# A helical minibinder against an endonuclease

The target is an endonuclease, possibly a single domain of a larger protein, and the binder is a helical miniprotein of 72 residues.

Target sequence: MLTHNDLVEIGYKWVMKRCGAALKEHKTICDEIPDILGFNQHGSFLLEAKTSIADFLVDKNKPFRTSPDDGVGDWRFFITPKGLITIDKLPPNWGLIEVSDNGKVVSVYNPFGKGNIYSQWDKCKKNFKKEYLFLYSALKKYKNEKTT

Starting design: QSYEEVFDYFRRAARRIDPDDPDALERLAQAILRYIDEAEERGSMSAEMLERFQRLNMPILAQLLSILMRRQ

This is the structural model for those sequences.
């Protein structure tokens, strides 16, 4: 049975094929703690791992989900075990990454209809200040870990 | 003094940066963020200009982070 941590590790690998850097469960002073936030030259990926319908429903009620322009990520996905969530239940502009029982990504739904293409013109509105906070906080963390 | 000239400065600084100097990497990231904060506080850029400037600098910050993470 896939755990939350299994999905985070699988999602991290998926993001790192598309991004030069990614953060797992990086905490800052802001109210949002993304499971995965990845960055490439065109934008950012937000992935949120869900293992149950109850967890998915709780996520939809978070302030930065009910006011989505206050969240981070240009391209936003739930990552779940196959069959947990149907596309019709997704919030607007959220995609879905499905993972088989053996830990392989078997489906990716792009909410912008562009397949595997993530265009600078098809992006969620986001809170740039929050996203910069994640980037700067991460830069400080990794700079300090190098200076031992 | 335009934000395009400032972006050009940051872009050139990122291209010349020593990837083995983590303090330089942090100082450049801090300079970008400080400029954005100051521009927002003074209202020297419209909301549209500020968003465009942030969008232009995001790849630079992502590159700096990527360099630091690969040194792990």
């Amino acid at each position: 049975m896939l755990t939350h941590n299994d999905l985070v590790e699988i999602g991290y690998k998926w993001v790192m094929k598309r991004c030069g850097a990614a953060l797992k469960e990086h905490k800052t002073i802001c109210d949002e703690i993304p499971d995965i936030l990845g960055f490439n030259q065109h934008g950012s990926f937000l992935l949120e791992a869900k293992t149950s319908i109850a967890d998915f429903l709780v996520d939809k009620n978070k302030p930065f989900r009910t006011s989505p322009d206050d969240g981070v990520g240009d391209w936003r996905f739930f990552i779940t075990p196959k069959g947990l969530i149907t596309i019709d239940k997704l919030p607007p502009n959220w995609g879905l990454i499905e993972v088989s029982d053996n830990g392989k990504v078997v489906s990716v739904y792009n909410p912008f209809g562009k397949g595997n293409i993530y265009s600078q013109w098809d992006k969620c509105k986001k809170n740039f200040k929050k996203e910069y906070l994640f980037l700067y906080s991460a830069l400080k963390k990794y700079k300090n870990e190098k200076t031992t | 003094q335009s934000y395009e000239e400032v972006f050009d400065y940051f872009r050139r600084a990122a291209r010349r940066i020593d990837p083995d100097d983590p303090d330089a990497l942090e100082r450049l990231a801090q300079a970008i963020l400080r400029y954005i904060d100051e521009a927002e506080e003074r209202g020297s850029m419209s909301a549209e200009m500020l968003e465009r400037f942030q969008r232009l600098n995001m790849p630079i910050l992502a590159q700096l982070l990527s360099i630091l993470m690969r040194r792990q």

All structures and outcomes here come from prediction; no binding was measured.

The binder lays its second and third helices against a helical stretch of the target running from F128 to K146. From the second helix, L33 rests on target Y132 and Y136, while D23 and E26 form salt bridges with target K143. From the third, M58, L61, L65 and L68 cover a mostly nonpolar strip that includes target F128, Y132, L135 and L139. Binder A62 and M69 reach strand residues F39 and A21 on the target. All substitutions below are in the binder.

## Trial 1: L33M, R52K and R71N

The binder with L33M, R52K and R71N is predicted to roughly match the starting design. Methionine, flexible and nonpolar, meets target Y132 and Y136 just as leucine does. Position 52 has no lasting contact either way. N71 gives up a backbone hydrogen bond to target K146 but also removes a positive charge beside it, and these effects may cancel. The starting design stays.

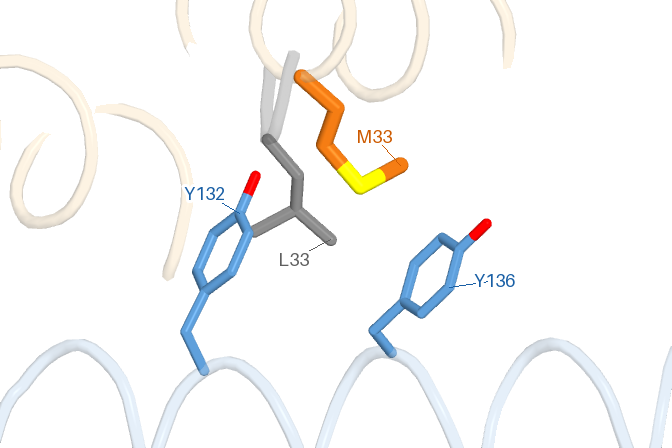
L33M beside target Y132 and Y136, with the old side chain gray, the new one orange and target residues blue. Each close-up shows one of several predicted models, with close polar atoms joined by dashes; the discussion ignores those that don't recur across predictions.

## Trial 2: P59L, A62M and L68P

The variant with P59L, A62M and L68P is judged far worse in predicted binding. L59 still meets target Q41, and M62 reaches beyond target F39 to N40 and L135. P68, however, trades target L139 and K143 for Y142. Proline lacks the amide hydrogen a helix needs, so distortion here may outweigh the added contacts. None of the three is kept.

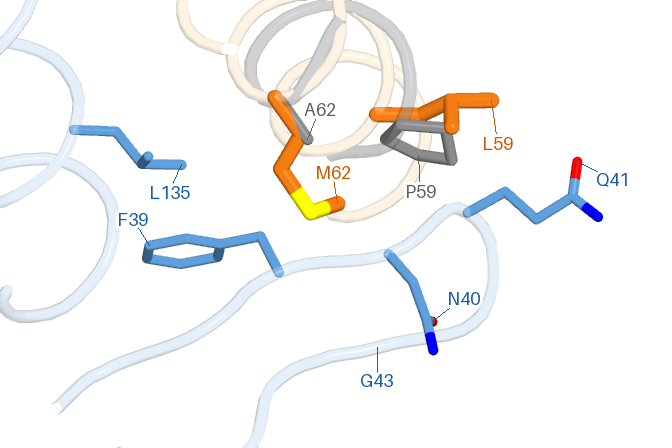
A62M and P59L near target F39, N40, Q41 and L135.

## Trial 3: E26Y, L33V and A62D

With E26Y, L33V and A62D, predicted binding weakens sharply. The binder finds no reliable placement, so new contacts cannot be read. Plausible costs include a charge where A62 meets the ring of target F39, a shorter reach toward target Y132 and Y136, and a bulky ring replacing E26's salt bridge. The set is dropped.

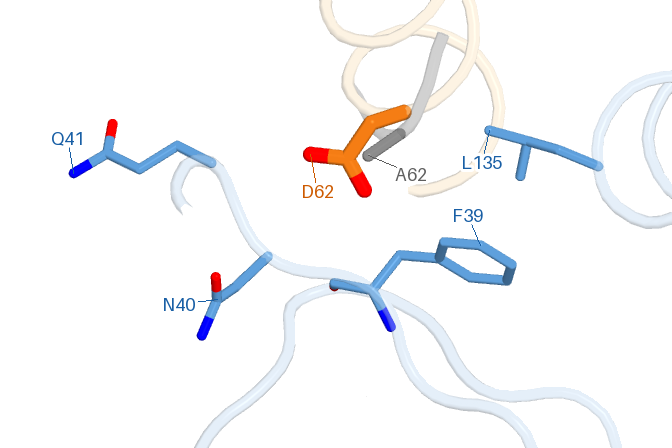
A62D with target F39, N40, Q41 and L135.

## Trial 4: E26Q, E51D and M58Q

Against the target, E26Q, E51D and M58Q make for a worse binder in the model. Q26 still touches target K143 but loses the salt bridge and the hydrogen bond to target Y136. D51 stays against target F128. Where M58 sits among target F128, E131, Y132 and L135, glutamine only grazes the surface, suggesting that a polar amide suits this site poorly. Nothing carries forward.

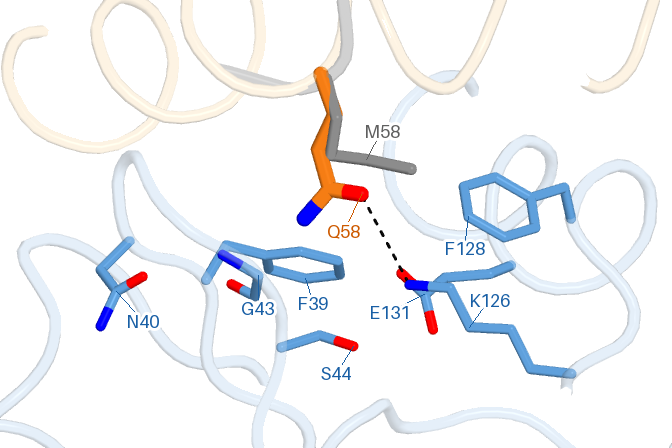
M58Q among target F39, N40, K126, F128 and E131.

## Trial 5: E26R, Q30R and R55D

The predicted result of E26R, Q30R and R55D is poorer binding. D55 removes a positive charge near target K123 but forms no lasting contact. R26 and R30 both leave target Y136 and lie near target K143, whose salt bridges to the binder disappear. Placing arginines beside a lysine probably contributes to the decline. The starting design remains the best design so far.

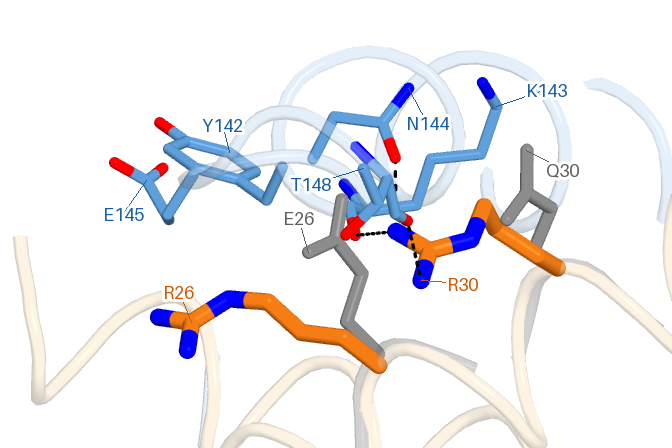
E26R and Q30R near target Y142, K143 and N144, with the old binder laid onto the new pose.

## Trial 6: E26V and I36V

The binder with E26V and I36V is predicted to outbind the best design so far by a wide margin. Valine gives up E26's salt bridge and hydrogen bond and nestles against target L139, K140 and K143. Binder L64 also gains target L139, and L68 gains target Y142. V36 only brushes target Y132, which isoleucine contacts more fully.

Lysine has a long hydrocarbon stem, so a leucine and two lysines can offer a nonpolar seat. A snug fit there is the likeliest explanation, though neither substitution is tested alone. Both carry forward.

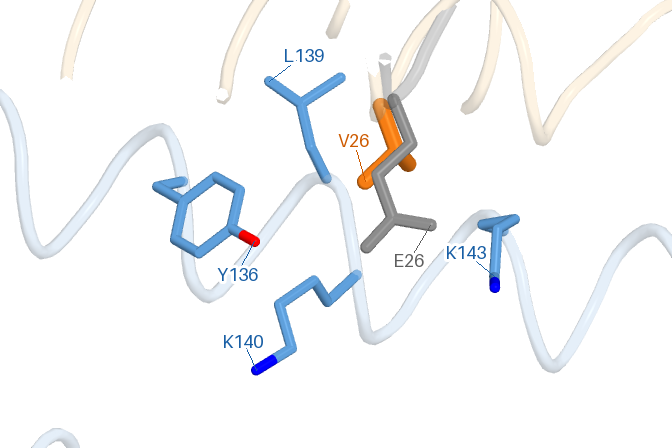
E26V with target Y136, L139, K140 and K143.

## Trial 7: L33Y and R71Q

The variant with L33Y and R71Q is judged far worse in predicted binding than the best design so far. Y33 keeps target Y132 but loses Y136, and binder V26 slips off target L139. Q71 replaces a like-charge encounter with target K146 by a backbone hydrogen bond, which looks harmless. Suspicion therefore falls on the rigid ring at 33. Neither is retained.

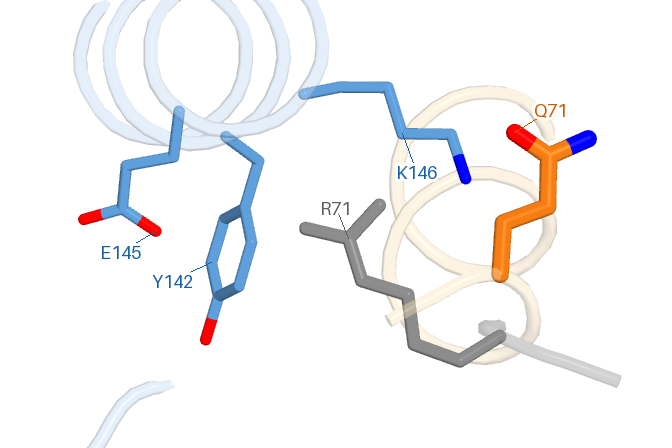
R71Q near target Y142, E145 and K146.

## Trial 8: P22A, M58L and P59G

With P22A, M58L and P59G, modelled binding weakens. A22 loses proline's contacts with target K143 and K146. L58 holds target F128, E131 and Y132 but not L135. G59 leaves target Q41, and glycine's flexibility may also loosen the helix. The loss cannot be assigned to any one change, and the set is discarded.

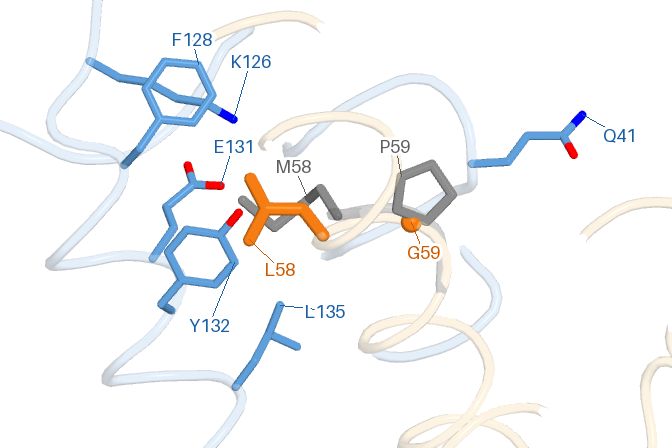
M58L and P59G with target Q41, F128, Y132 and L135.

## Trial 9: I32Q, R55F and R70K

I32Q, R55F and R70K make for a much worse binder, by prediction. In the best design so far, R55 lies near target K123 and K126, but it also forms a salt bridge with target D74 and leans on F128. Phenylalanine abandons both for target Q120, a plausible source of the loss. Q32 gains firmer contact with target Y132, while K70 loses a faint one with target K146. All three are rejected.

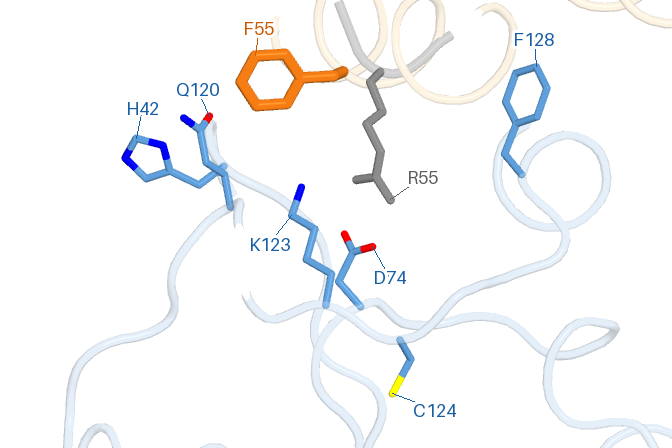
R55F among target D74, Q120, K123 and F128.

## Trial 10: Y35E and Q54L

For Y35E and Q54L, the computed verdict is poorer binding. Position 35 stays clear of the target. L54 keeps target F128 and Y132 and adds K129, but the backbone hydrogen bond between position 54 and Y132 disappears. Farther along, binder L64 and L68 both lose target L139, so a small shift of the helix may be responsible. The pair is not kept.

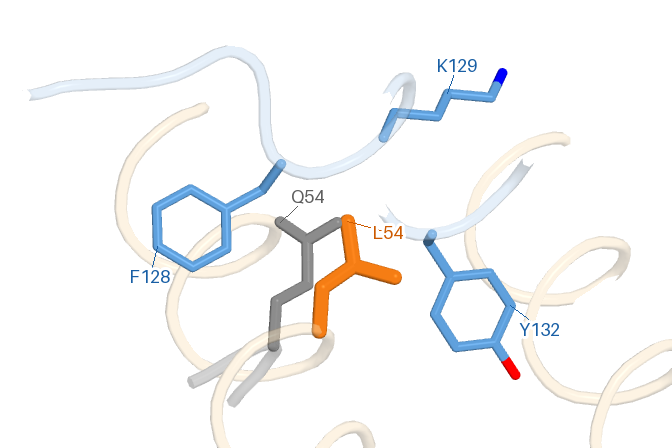
Q54L beside target F128, K129 and Y132.

## Trial 11: Q54A and L68M

The binder with Q54A and L68M is predicted to fall far short of the best design so far. Alanine seems too short to reach target F128 and Y132 as glutamine does. M68 retains target Y142 and K143 but loses L139, as does binder V26. Contact thins at both ends of the interface, and both substitutions are dropped.

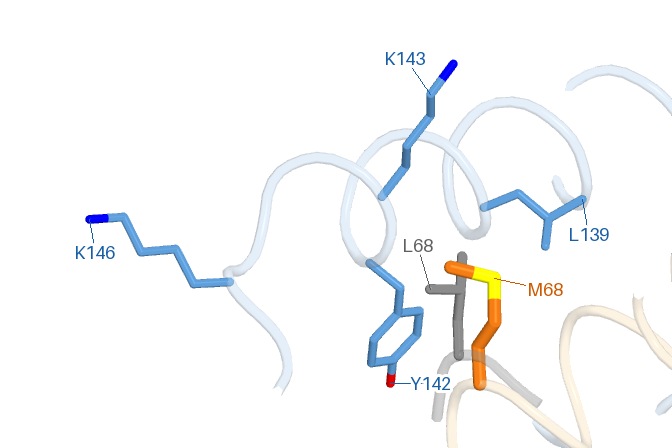
L68M with target L139, Y142, K143 and K146.

## Trial 12: P19L, V26L and A29E

The variant with P19L, V26L and A29E is judged far worse in modelled binding. Loop position 19 stays off the target. L26 merely skims target K143, losing valine's seat on L139 and K140. E29 puts a larger, charged group where alanine lightly meets target Y136 and L139. Extra bulk at either site may push the second helix away. None is retained.

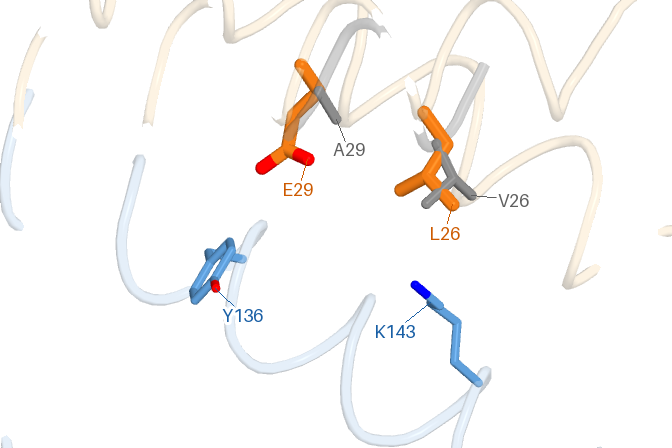
V26L and A29E near target Y136 and K143, with the old binder laid onto the new pose.

## Trial 13: V26M, F53Y and L61M

With V26M, F53Y and L61M, predicted binding weakens greatly. M61 extends leucine's contacts with target Y132 and L135 to Y136 and L139, while Y53 loses a marginal touch on Y132. M26 keeps only target K143. As with leucine, a longer nonpolar chain at 26 fails to reproduce valine's contacts, suggesting that shape matters there. The set is discarded.

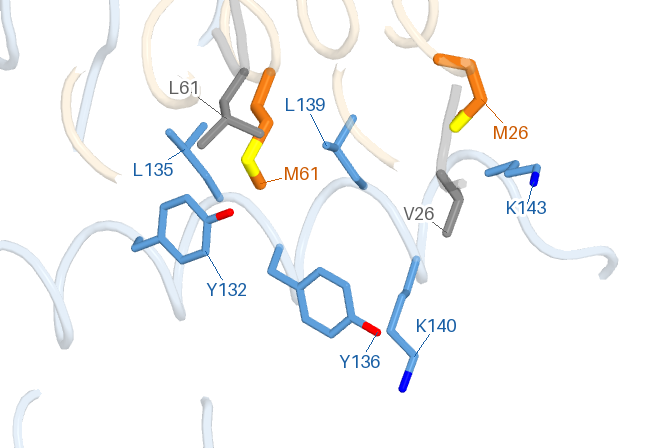
L61M and V26M with target Y132, L135, Y136, L139 and K143.

## Trial 14: D20Y, L61F and L68Y

D20Y, L61F and L68Y make for a worse binder in the prediction. Loop position 20 makes no lasting contact. F61 adds target Y136 and L139, and Y68 keeps leucine's partners, target L139, Y142 and K143. Yet binder V26 loses L139, and D23 loses its salt bridge to K143. The larger rings may crowd out the neighboring helix. Nothing carries forward.

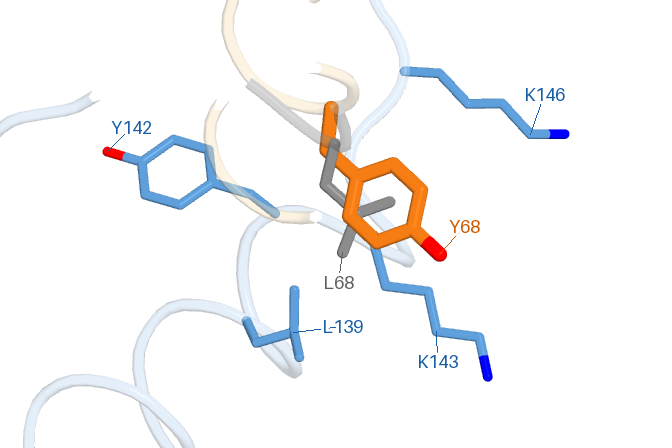
L68Y beside target L139, Y142, K143 and K146.

## Trial 15: L65F and L68F

The predicted result of L65F and L68F is much poorer binding. F65 keeps target A21 and A138 and trades L139 for L23, L135 and Y142. F68 has the same partners as leucine, and binder R71 loses its close contact with target K146. These contacts do not explain so large a drop, although crowding is possible. Both leucines stay.

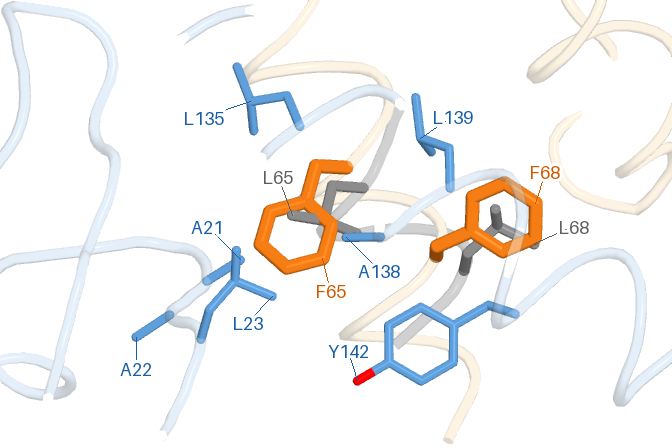
L65F and L68F among target A21, L23, L135, A138, L139 and Y142.

## Trial 16: D37I, E51K and L65A

The binder with D37I, E51K and L65A is predicted to underperform the best design so far severely. No dependable pose emerges. Alanine would vacate the space L65 fills among target A21, A138 and L139. The other changes remove acids near target K129 and F128, on a lysine-rich face, so charge may contribute too. All are dropped.

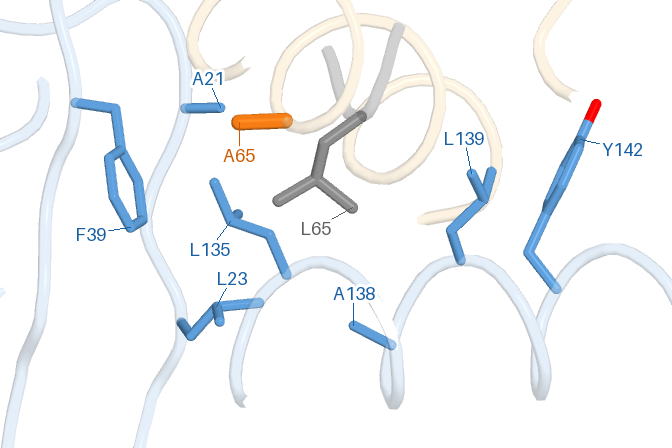
L65A with target A21, L23, L135, A138 and L139.

## Trial 17: P22A, M58L and S66K

The variant with P22A, M58L and S66K is judged better in predicted binding. A22 keeps target K143, and L58 preserves methionine's contacts with target F128, E131, Y132 and L135. K66 lies against target G20 without serine's hydrogen bond, and binder A62 gains target F39.

Trial 8 shares P22A and M58L, so the different outcome reflects keeping P59, adding K66, or both. The trio carries forward in the new best design so far.

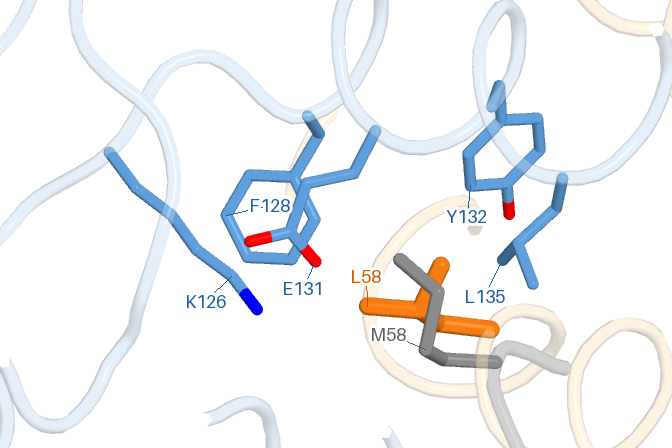
M58L among target F128, E131, Y132 and L135.

## Trial 18: L33M, N57T and Q72H

With L33M, N57T and Q72H, modelled binding improves. M33 again spans target Y132 and Y136. T57 forms a hydrogen bond with Y132, which asparagine only grazes, while binder Q54 loses its backbone bond to that tyrosine. H72 moves from target K146 to Y142 and E145. L33M is also part of the neutral first trial, hinting that the other two matter more, though the background differs. All three are kept.

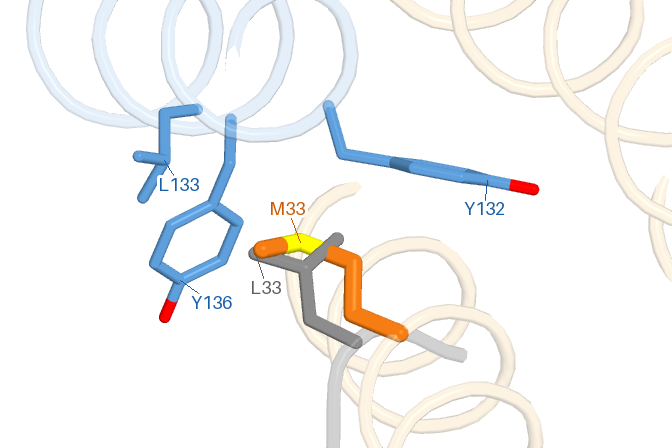
L33M beside target Y132, L133 and Y136.

## Trial 19: Q30M, Q54K and M69Q

Q30M, Q54K and M69Q make for a far worse binder in the model. M30 moves from target Y136 to L139, and K54 keeps target Y132 but loses F128. Q69 leaves target Y142 for A21 and a hydrogen bond to the backbone of target A22. Binder D23 also loses its salt bridge to target K143. The new bond apparently cannot repay the lost aromatic contacts, and the set is rejected.

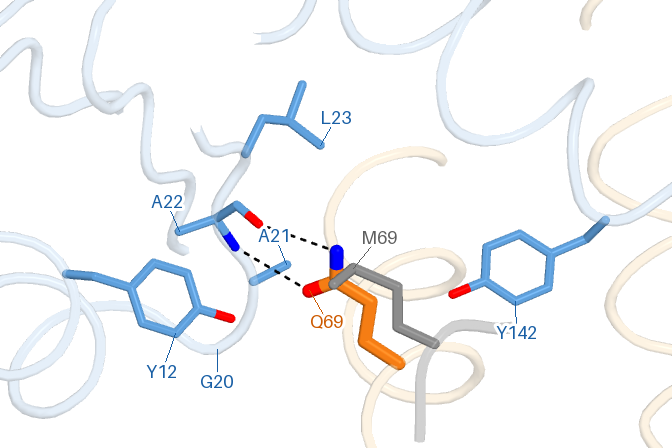
M69Q near target A21, A22, L23 and Y142.

## The final design

The best design overall comes from trial 18 and carries P22A, E26V, L33M, I36V, N57T, M58L, S66K and Q72H. It is predicted to bind far better than the starting design, with a confidently modelled interface.

Final design: QSYEEVFDYFRRAARRIDPDDADALVRLAQAIMRYVDEAEERGSMSAEMLERFQRLTLPILAQLLKILMRRH

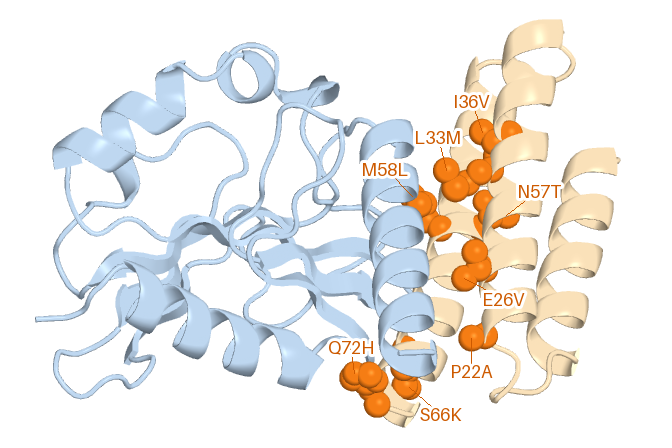
The final complex, with the target pale blue, the binder pale orange and side chains that differ from the start as orange spheres.

## What the target wants from a binder

Because substitutions come in groups, these preferences are inferences. The predictions favor medium-sized aliphatic side chains along the target's nonpolar strip: leucine or methionine at binder positions 33 and 58, leucine at 61, 65 and 68, and methionine at 69. Together they cover target F128, Y132, L135, Y136, L139 and Y142. At binder position 26, compact valine is favored against target L139 and K143, and small alanines suit 29 and 62.

Around this core, the predictions favor polar partners. Binder D23 pairs with target K143, D37 and E40 with target K129, and R55 with target D74. Binder T57 hydrogen-bonds to target Y132, while glutamines at 30 and 54 lie against the target's aromatic rings.

The designs predicted to bind less well suggest what to avoid: aromatic rings at binder positions 33, 61, 65 or 68, longer side chains at 26, charge at 29 or 62, and alanine at 54 or 65. Proline at 68 and glycine at 59 are also suspect. Overall, the predictions favor side chains that let both helices sit on the target together over those that extend one residue's reach.